# Tuning a minibinder against a phage tail assembly chaperone

The target is a phage tail assembly chaperone protein (TAC) from the Terrabacteria group, and the binder is an 86-residue helical miniprotein.

Target sequence: MINDIRPKTITINLDRERHLKFDLNAFAELEEIYGDFETAMNEMTKGSIKAVRAILWAGLVHEDDSLTIKQVGSMTDMSNISYVVETISKAISEAMPKVDEKNA

Starting binder sequence: SEEEAYFTELKRYLFRNFAYAFRLVQKALRKSGDAEELRELFSRFTADFREFRKSPDLDPEERMKLFRKIDREAREIERKVEKLRQ

The predicted pose of the binder on its target:
């Protein structure tokens, strides 16, 4: 049997090297803010900087629970927003468990 | 129930597709200024997935119809993104 794969972290360089992790807690935080995580992700797709900050924060809180969304916002600007969006998207995509026929 | 377990697995499948489509859309939007159709498609996909996730009491047959619709929307997103890359 394949051993348990712990959720991957994805490196993101902001004010310093940090590590994104989108676990159940991260999605729960987004659900609390937006009512559901799909809405947060759709708002980011629509260009919402507020959504980018919230999603980025949710992915960082596992490593530094003292961070606020405002502080995370100060780490992002127009010069790095594309990099931030890409890295968030990668981290969320890689957070998903493998599709496995044996789950049934 | 066995039915509940089955739809839980379908939700997992769709969530992976949603996360994957999200990444594809973000990459495509970075490259193309003419992506309004893609945003609208992703928004519809989001709404339908949300409905599937939050409607456990929907008739199983209707729920499967919604699942197939969402799956088709995911494939449409993939095709549109691929077209923009060419």
């Amino acid at each position: 049997m394949i051993n348990d794969i712990r959720p991957k972290t994805i490196t993101i360089n902001l004010d310093r090297e940090r590590h994104l992790k989108f676990d159940l807690n991260a999605f729960a935080e987004l659900e609390e803010i937006y009512g559901d995580f799909e809405t947060a992700m759709n708002e980011m797709t629509k260009g919402s900087i507020k959504a980018v900050r919230a999603i980025l924060w949710a992915g960082l809180v596992h490593e530094d629970d003292s961070l606020t969304i405002k502080q995370v916002g100060s780490m992002t600007d127009m010069s790095n927003i594309s990099y931030v969006v890409e890295t968030i998207s990668k981290a969320i995509s890689e957070a998903m468990p493998k599709v496995d026929e044996k789950n049934a | 129930s066995e039915e509940e377990a089955y739809f839980t697995e379908l939700k997992r499948y769709l969530f992976r597709n949603f996360a994957y489509a999200f990444r594809l859309v973000q990459k495509a939007l970075r490259k193309s200024g003419d992506a309004e159709e893609l945003r609208e498609l992703f928004s519809r996909f989001t709404a339908d997935f949300r409905e599937f996730r939050k409607s456990p009491d929907l008739d199983p047959e209707e729920r499967m119809k919604l699942f197939r619709k969402i799956d088709r929307e995911a494939r449409e997103i993939e095709r549109k993104v691929e077209k923009l890359r060419q």

The binder's first helix lies along a largely hydrophobic target surface that includes Phe37, Met41, Met44, Ile92 and Met96. Its second helix faces a more polar edge, with the target's Asp36, Glu38, Asn42 and Thr45. Every structure and every verdict on binding here is computed rather than measured.

## Trial 1: F18R

I need a binder at least as good as the starting design. Does F18R clear that bar?

Prediction: No, it falls far short and is dropped. The binder's Phe18, in helix 1, rests against the target's Glu38 and Met41. Arginine could in principle pair with the glutamate, but the variant cannot be placed reliably on the target. The spot probably needs a nonpolar surface more than a charge.

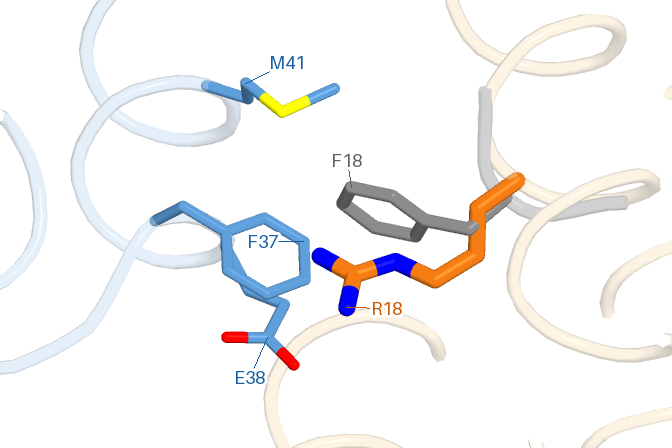
F18R laid onto the earlier pose, with the old side chain gray, the new one orange, and target Phe37, Glu38 and Met41 blue. In every panel, a dashed line is a polar contact in that particular model; only those that persist from model to model count as bonds in the text.

## Trial 2: A19P

For binding to the target, is A19P an upgrade or a downgrade?

Prediction: A large downgrade, so Ala19 stays. This small binder residue fits against the target's Ile92 and Met96, and with proline no dependable binding mode emerges. Proline lacks the backbone hydrogen that helices rely on, and likely distorts helix 1 where it meets the target.

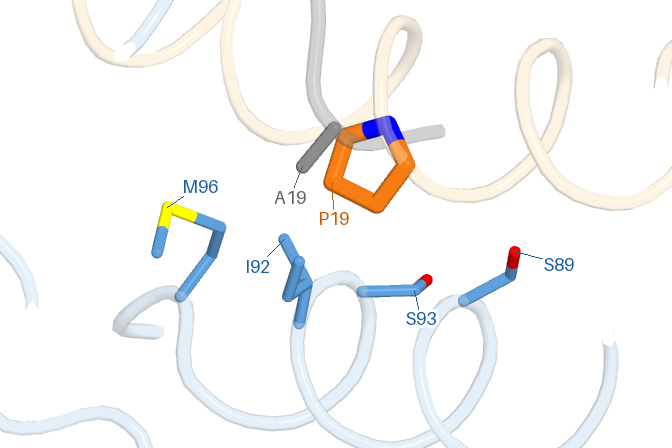
A19P laid onto the earlier pose, beside target Ser89, Ile92, Ser93 and Met96.

## Trial 3: E9N

Does E9N show enhanced affinity over the best design so far?

Prediction: Yes, enhanced, and the mutation is kept. Neither glutamate nor asparagine at this helix 1 position holds a steady contact with the target here, so contacts do not explain the gain. Shedding a negative charge may help against an acidic target.

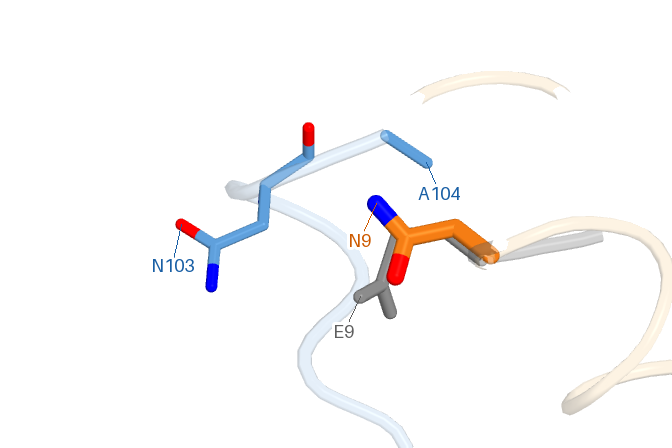
E9N with target Asn103 and Ala104.

## Trial 4: Y6R

Is the Y6R variant a weaker or stronger partner for the target?

Prediction: Stronger, it appears, and Arg6 is carried forward. Neither side chain, early in helix 1, touches the target consistently. Elsewhere, the binder's Arg53 gains a salt bridge to the target's Glu31 and contact with Phe37, while binder Arg39 eases away from target Thr45. Any benefit seems indirect, perhaps through overall charge.

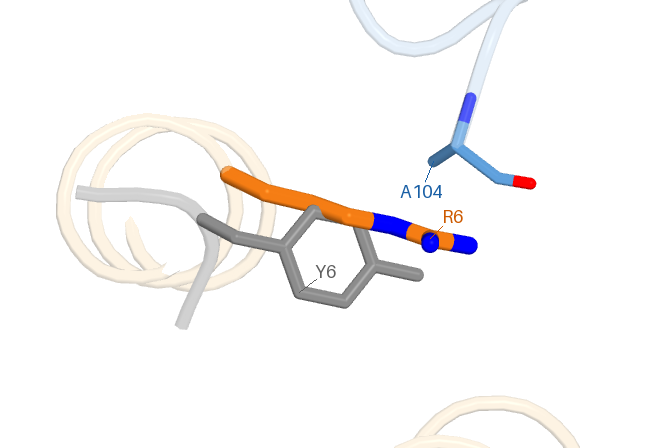
Y6R with target Ala104.

## Trial 5: F42Y

Does the binder bind the target better with F42Y?

Prediction: No, much worse, so Phe42 stays. Both rings sit against the target's Asn42 and Thr45 from helix 2, leaving the loss unexplained by contacts. Tyrosine's extra hydroxyl may be crowded, or buried without a partner.

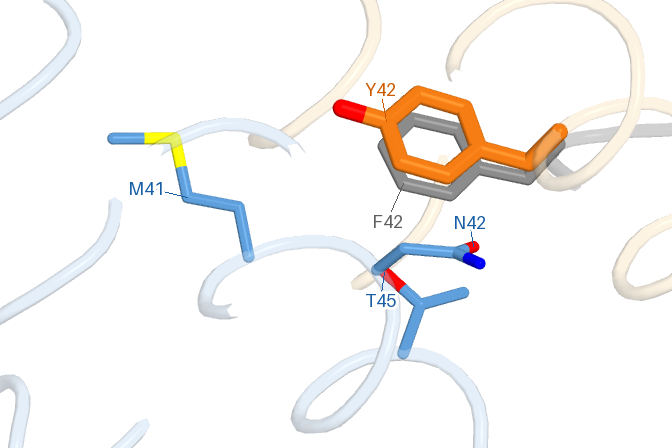
F42Y with target Met41, Asn42 and Thr45.

## Trial 6: R23E and R53N

How does predicted affinity change with R23E and R53N?

Prediction: It holds steady, and neither is adopted. In helix 1, Arg23 lies along the target's Ser89, Lys90 and Ser93; glutamate loses Lys90 but hydrogen-bonds to Ser93. In helix 2, Asn53 trades arginine's salt bridges to target Glu31 and Glu38, and its Phe37 contact, for a hydrogen bond to Glu38. The two effects may be small or may cancel.

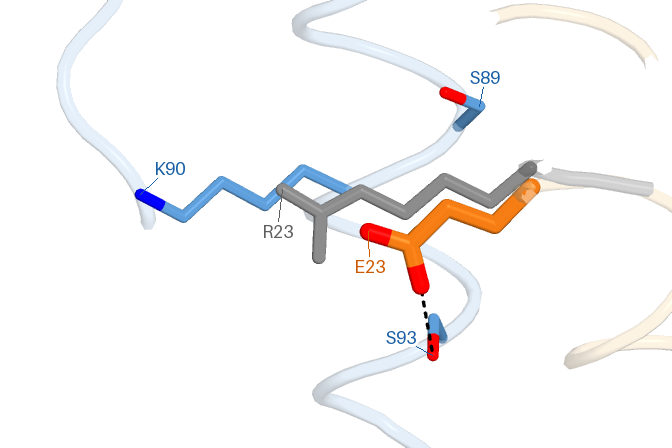
R23E with target Ser89, Lys90 and Ser93.

## Trial 7: R23H and S55G

I need to at least match the best design so far. Do R23H and S55G manage that?

Prediction: Yes, they surpass it, and both are kept. The binder's His23 retains arginine's target neighbors and adds hydrogen bonds to Ser89 and the Lys90 backbone. Binder Lys27 and Arg39 gain contact with target Glu86 and Thr45 respectively, while binder Lys54 loses its salt bridge to target Asp36. Loop position 55 stays clear of the target. A compact polar ring plausibly suits this serine-lined patch, though the two mutations share the credit.

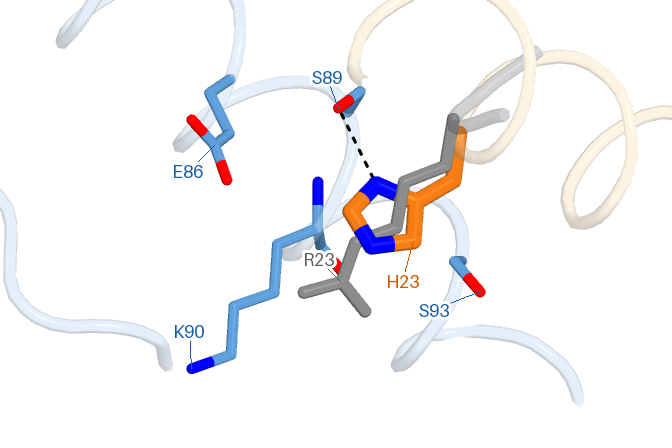
R23H with target Glu86, Ser89, Lys90 and Ser93.

## Trial 8: K27G and R50T

Is the variant with K27G and R50T an upgrade or a downgrade for binding?

Prediction: Neither; it is a sideways move and is set aside. Gly27 gives up helix 1's lysine contact with the target's Glu86. In helix 2, Thr50 loses arginine's salt bridge to target Asp36 but hydrogen-bonds to Glu38. The binder's Lys54 pairs with Asp36 again, which may compensate.

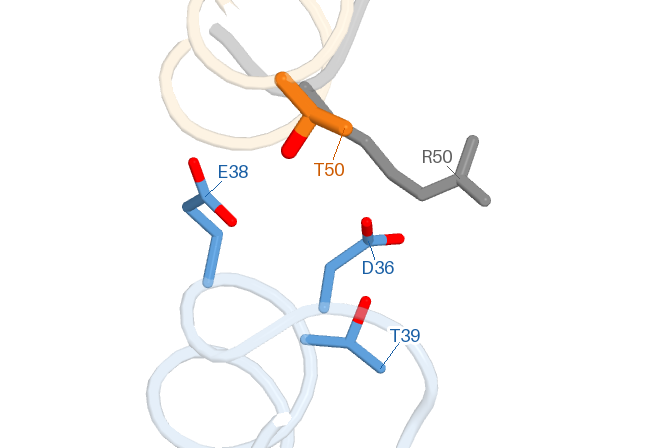
R50T with target Asp36, Glu38 and Thr39.

## Trial 9: F22G

Does F22G enhance affinity over the best design so far?

Prediction: No, affinity is sharply diminished, so Phe22 stays. Its ring reaches from helix 1 to the target's Met41, Met44, Ser89 and Ile92, whereas glycine only grazes Met41. The binder's His23 also loses its hydrogen bond to target Ser89. Removing the ring probably leaves a hollow in the middle of the interface.

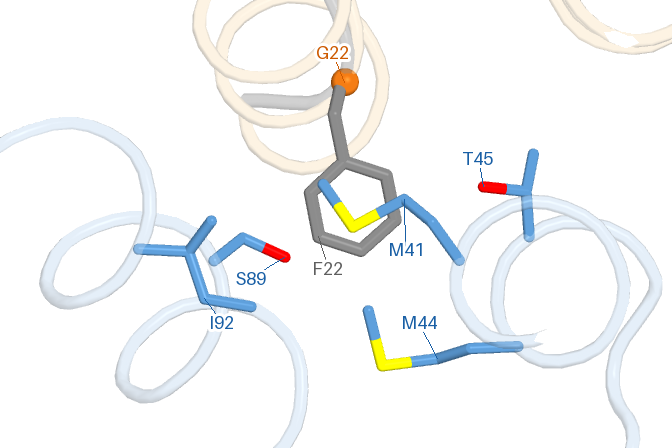
F22G with target Met41, Met44, Thr45, Ser89 and Ile92.

## Trial 10: F22L

Does F22L make the binder a weaker or stronger partner?

Prediction: Far weaker, it appears, and it is discarded. Leucine is hydrophobic and favors helices, yet with it in place of Phe22 the binder finds no convincing position on the target. Together with the glycine result, this suggests that the methionine-lined pocket needs the size or flat shape of the ring.

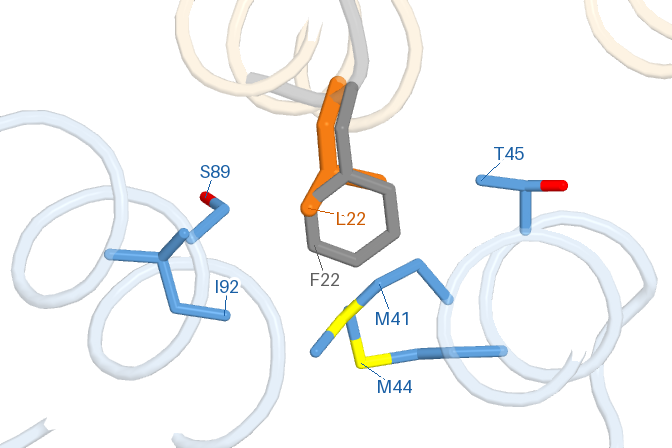
F22L with target Met41, Met44, Thr45, Ser89 and Ile92.

## Trial 11: L10Q, F15M, K31R and F49L

Does the binder bind better with L10Q, F15M, K31R and F49L?

Prediction: Yes, better, and all four are carried forward. In helix 1, Gln10 makes a new contact with the target's Ala104, Met15 keeps target Phe37 but loses Phe27 and Met96, and position 31 stays off the interface. In helix 2, Leu49 only brushes target Glu38, where phenylalanine met both Phe37 and Glu38.

Elsewhere, binder Phe42 gains target Met41, binder Phe22 loses target Ile92, and binder Arg53 leaves target Glu31 and Phe37. The smaller side chains may let the helices settle differently, but no single mutation can be credited.

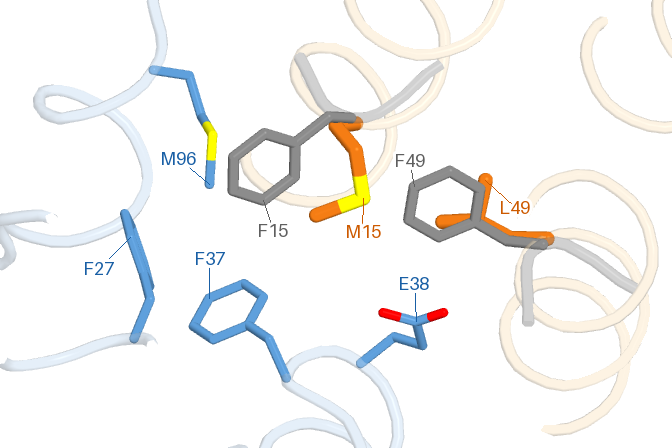
F15M and F49L with target Phe27, Phe37, Glu38 and Met96.

## Trial 12: R30N and D71L

What happens to predicted affinity with R30N and D71L?

Prediction: It rises, and both are kept. Late in helix 1, Asn30 exchanges arginine's salt bridge with the target's Glu86 for hydrogen bonds to the side chain and backbone of Ser82. In helix 3, Leu71 lightly touches target Glu101, where aspartate had no steady contact. The binder's Arg6 now reaches target Ala104, and its Asn9 hydrogen-bonds to the backbone of target Asn103. Better engagement at both ends of helix 1 may explain the pair's gain.

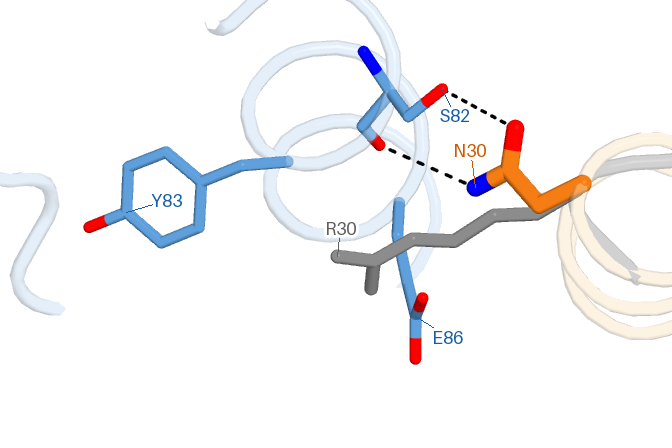
R30N with target Ser82, Tyr83 and Glu86.

## Trial 13: M15R and R16E

I need something no worse than the best design so far. Do M15R and R16E clear that bar?

Prediction: No, they fall well short and are dropped. The binder's Arg16 hydrogen-bonds to the backbone of target Met96 and Pro97; glutamate loses those bonds and makes one to Val99. Binder Arg15 gains a salt bridge to target Glu38 but puts a charge beside hydrophobic Phe37 and Met96. Either change could be costly, since glutamate cannot donate bonds to backbone carbonyls as arginine does, and burying charge is unfavorable.

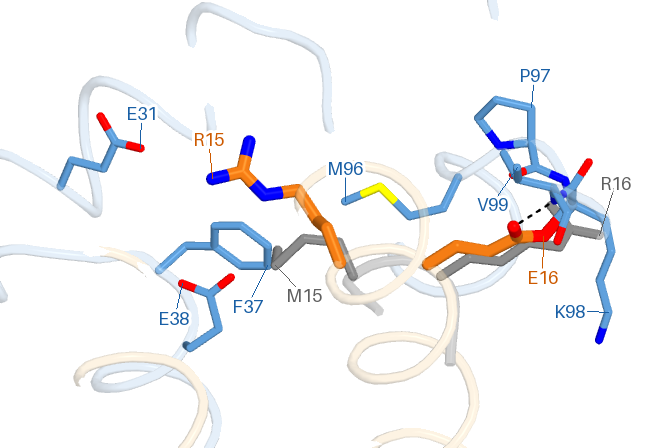
M15R and R16E with target Glu31, Phe37, Glu38 and Met96 through Val99.

## Trial 14: K27L

For binding, is K27L an upgrade or a downgrade?

Prediction: Neither, so Lys27 stays. Leucine leans on the target's Glu86 just as lysine does. With glycine also tolerated in trial 8, this helix 1 position seems to contribute little.

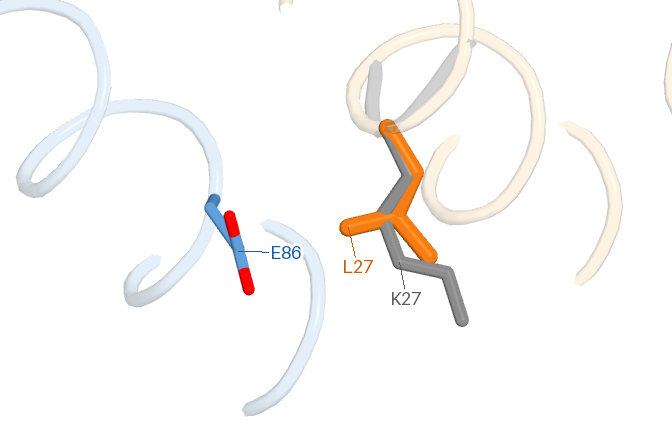
K27L with target Glu86.

## Trial 15: N9Y, Y13W, R39E and L49D

Do N9Y, Y13W, R39E and L49D enhance affinity?

Prediction: No, it is greatly diminished, and none is kept. The variant has no trustworthy placement on the target. Beforehand, the binder's Asn9 and Tyr13 hydrogen-bond to target Asn103 and Glu101 respectively, its Arg39 bonds to the backbone of target Thr45, and its Leu49 sits near target Glu38. Larger rings may crowd the target's tail, and new acids may be repelled by its acidic edge, but the causes cannot be separated.

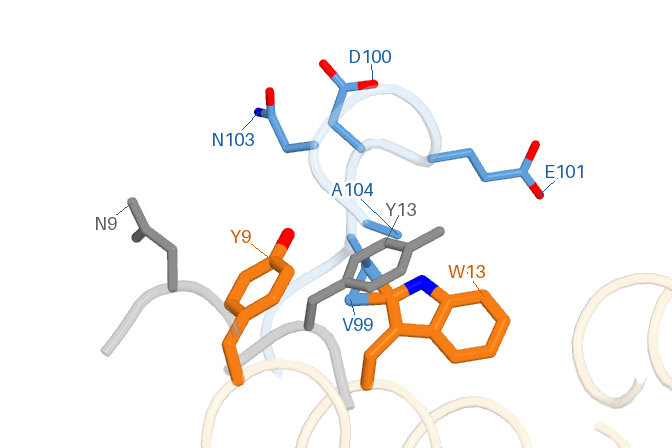
N9Y and Y13W with target Val99, Asp100, Glu101, Asn103 and Ala104.

## Trial 16: Q26I

Is the Q26I variant a weaker or stronger partner?

Prediction: Apparently neither, so Gln26 stays. In helix 1, it touches the target's Met44, Val85 and Ser89 and hydrogen-bonds to Thr45. Isoleucine keeps these neighbors without the bond, while binder Phe22, Val25 and Leu29 gain contact with Thr45. Nonpolar contact seems to make up for the lost polar one.

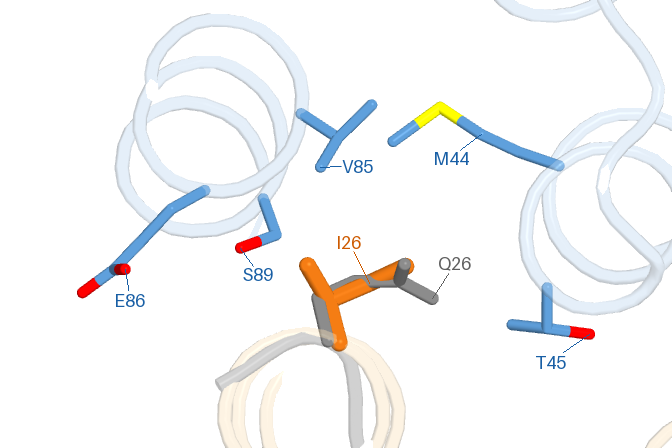
Q26I with target Met44, Thr45, Val85, Glu86 and Ser89.

## Trial 17: Q26I and P56G

Does the binder bind better with Q26I and P56G together?

Prediction: No, about the same, and the pair is set aside. Ile26 again replaces the hydrogen bond to target Thr45 with nonpolar contact. Position 56, in a binder loop, stays away from the target as proline or glycine. Nearby Lys54 loses its bond to the backbone of target Gly35, at no evident net cost.

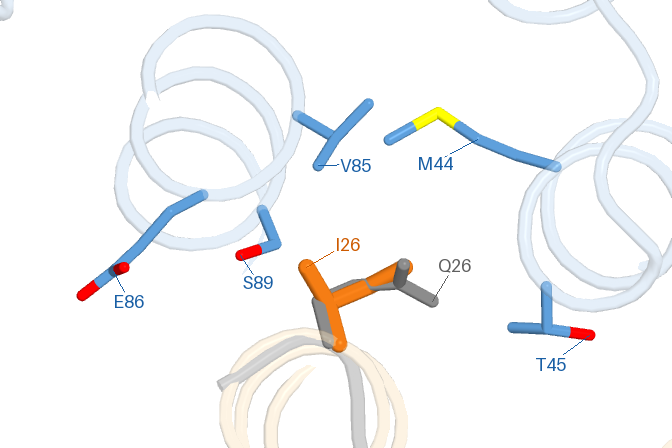
Q26I beside target Met44, Thr45, Val85, Glu86 and Ser89.

## Trial 18: Q26I and E61A

How does predicted affinity respond to Q26I with E61A?

Prediction: It holds steady, and neither is adopted. Here Ile26 meets the target's Thr45, Val85 and Ser89 but not Met44. Position 61, in helix 3, has no lasting target contact with either residue. Removing a negative charge from the binder is evidently no guarantee of a gain.

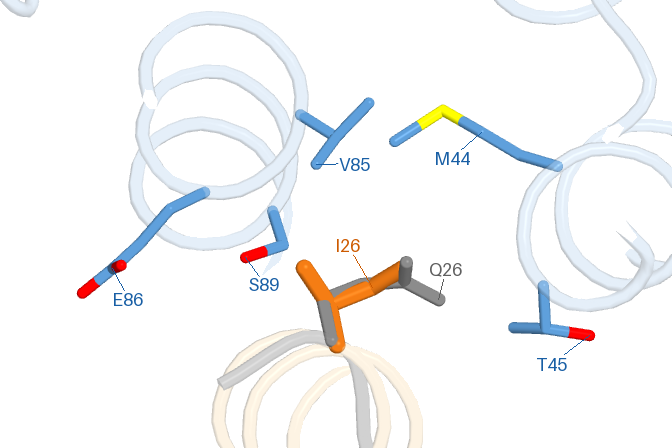
Q26I among target Met44, Thr45, Val85, Glu86 and Ser89.

## Trial 19: E2P and L14A

I need to equal or beat the best design so far. Do E2P and L14A do so?

Prediction: Yes, they match it, but with no gain they are not kept. Both helix 1 positions lie off the interface before and after, though binder Arg50 picks up a hydrogen bond to target Thr39. Proline is probably tolerated here, unlike at position 19, because a helix's first turn does not need the missing backbone hydrogen.

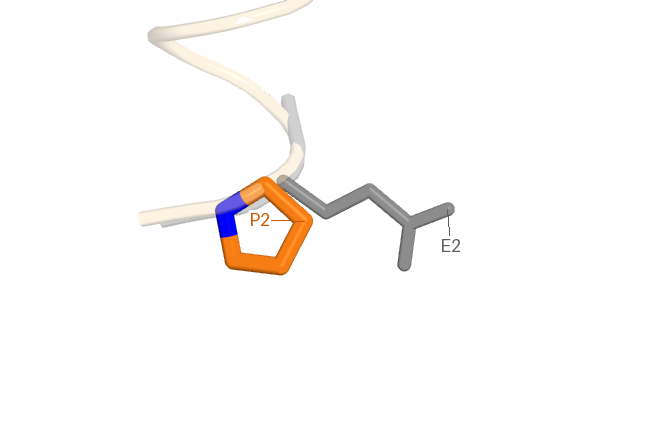
E2P, with no target residue close enough to be drawn.

## The final design

The best design overall comes from trial 12 and carries Y6R, E9N, L10Q, F15M, R23H, R30N, K31R, F49L, S55G and D71L. It is predicted to bind far better than the starting design, with a confidently modelled interface.

Final binder sequence: SEEEARFTNQKRYLMRNFAYAFHLVQKALNRSGDAEELRELFSRFTADLREFRKGPDLDPEERMKLFRKILREAREIERKVEKLRQ

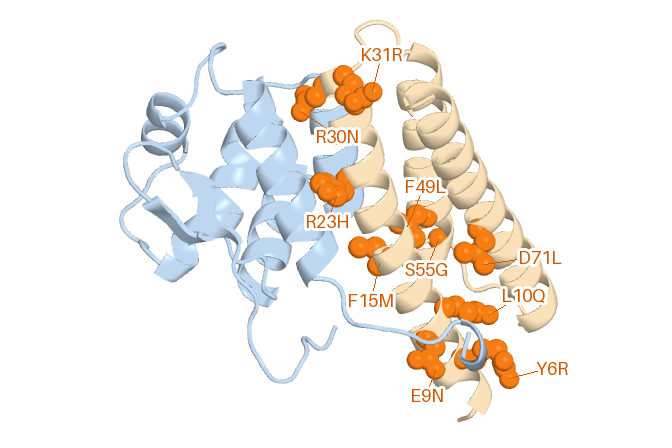
The final complex, with the target pale blue, the binder pale orange, and side chains that differ from the start as orange spheres.

## What this target wants from a binder

The predictions favor a nonpolar core on the binder: Phe18 against the target's Glu38 and Met41, Ala19 against Ile92 and Met96, Phe22 against Met41 and Met44, and Phe42 against Met41, Asn42 and Thr45. Position 15 works with phenylalanine or methionine beside target Phe37.

Around that core they favor hydrogen-bonding side chains, although the evidence comes from combined mutations. The binder's Arg16 holds the backbone of target Met96 and Pro97, His23 bonds to target Ser89 and Lys90, and Asn30 bonds to target Ser82. Binder Asn9, Gln10 and Tyr13 engage the target's tail. Binder Arg50 and Arg53 complement the target's Asp36 and Glu38, though each can be replaced in a paired change with no net loss. Position 26 accepts glutamine or isoleucine, and position 27 is permissive.

The predictions argue against arginine at binder position 18, proline at 19, a smaller side chain at 22 and tyrosine at 42. They also disfavor combining arginine at 15 with glutamate at 16, or larger rings at 9 and 13 with acids at 39 and 49.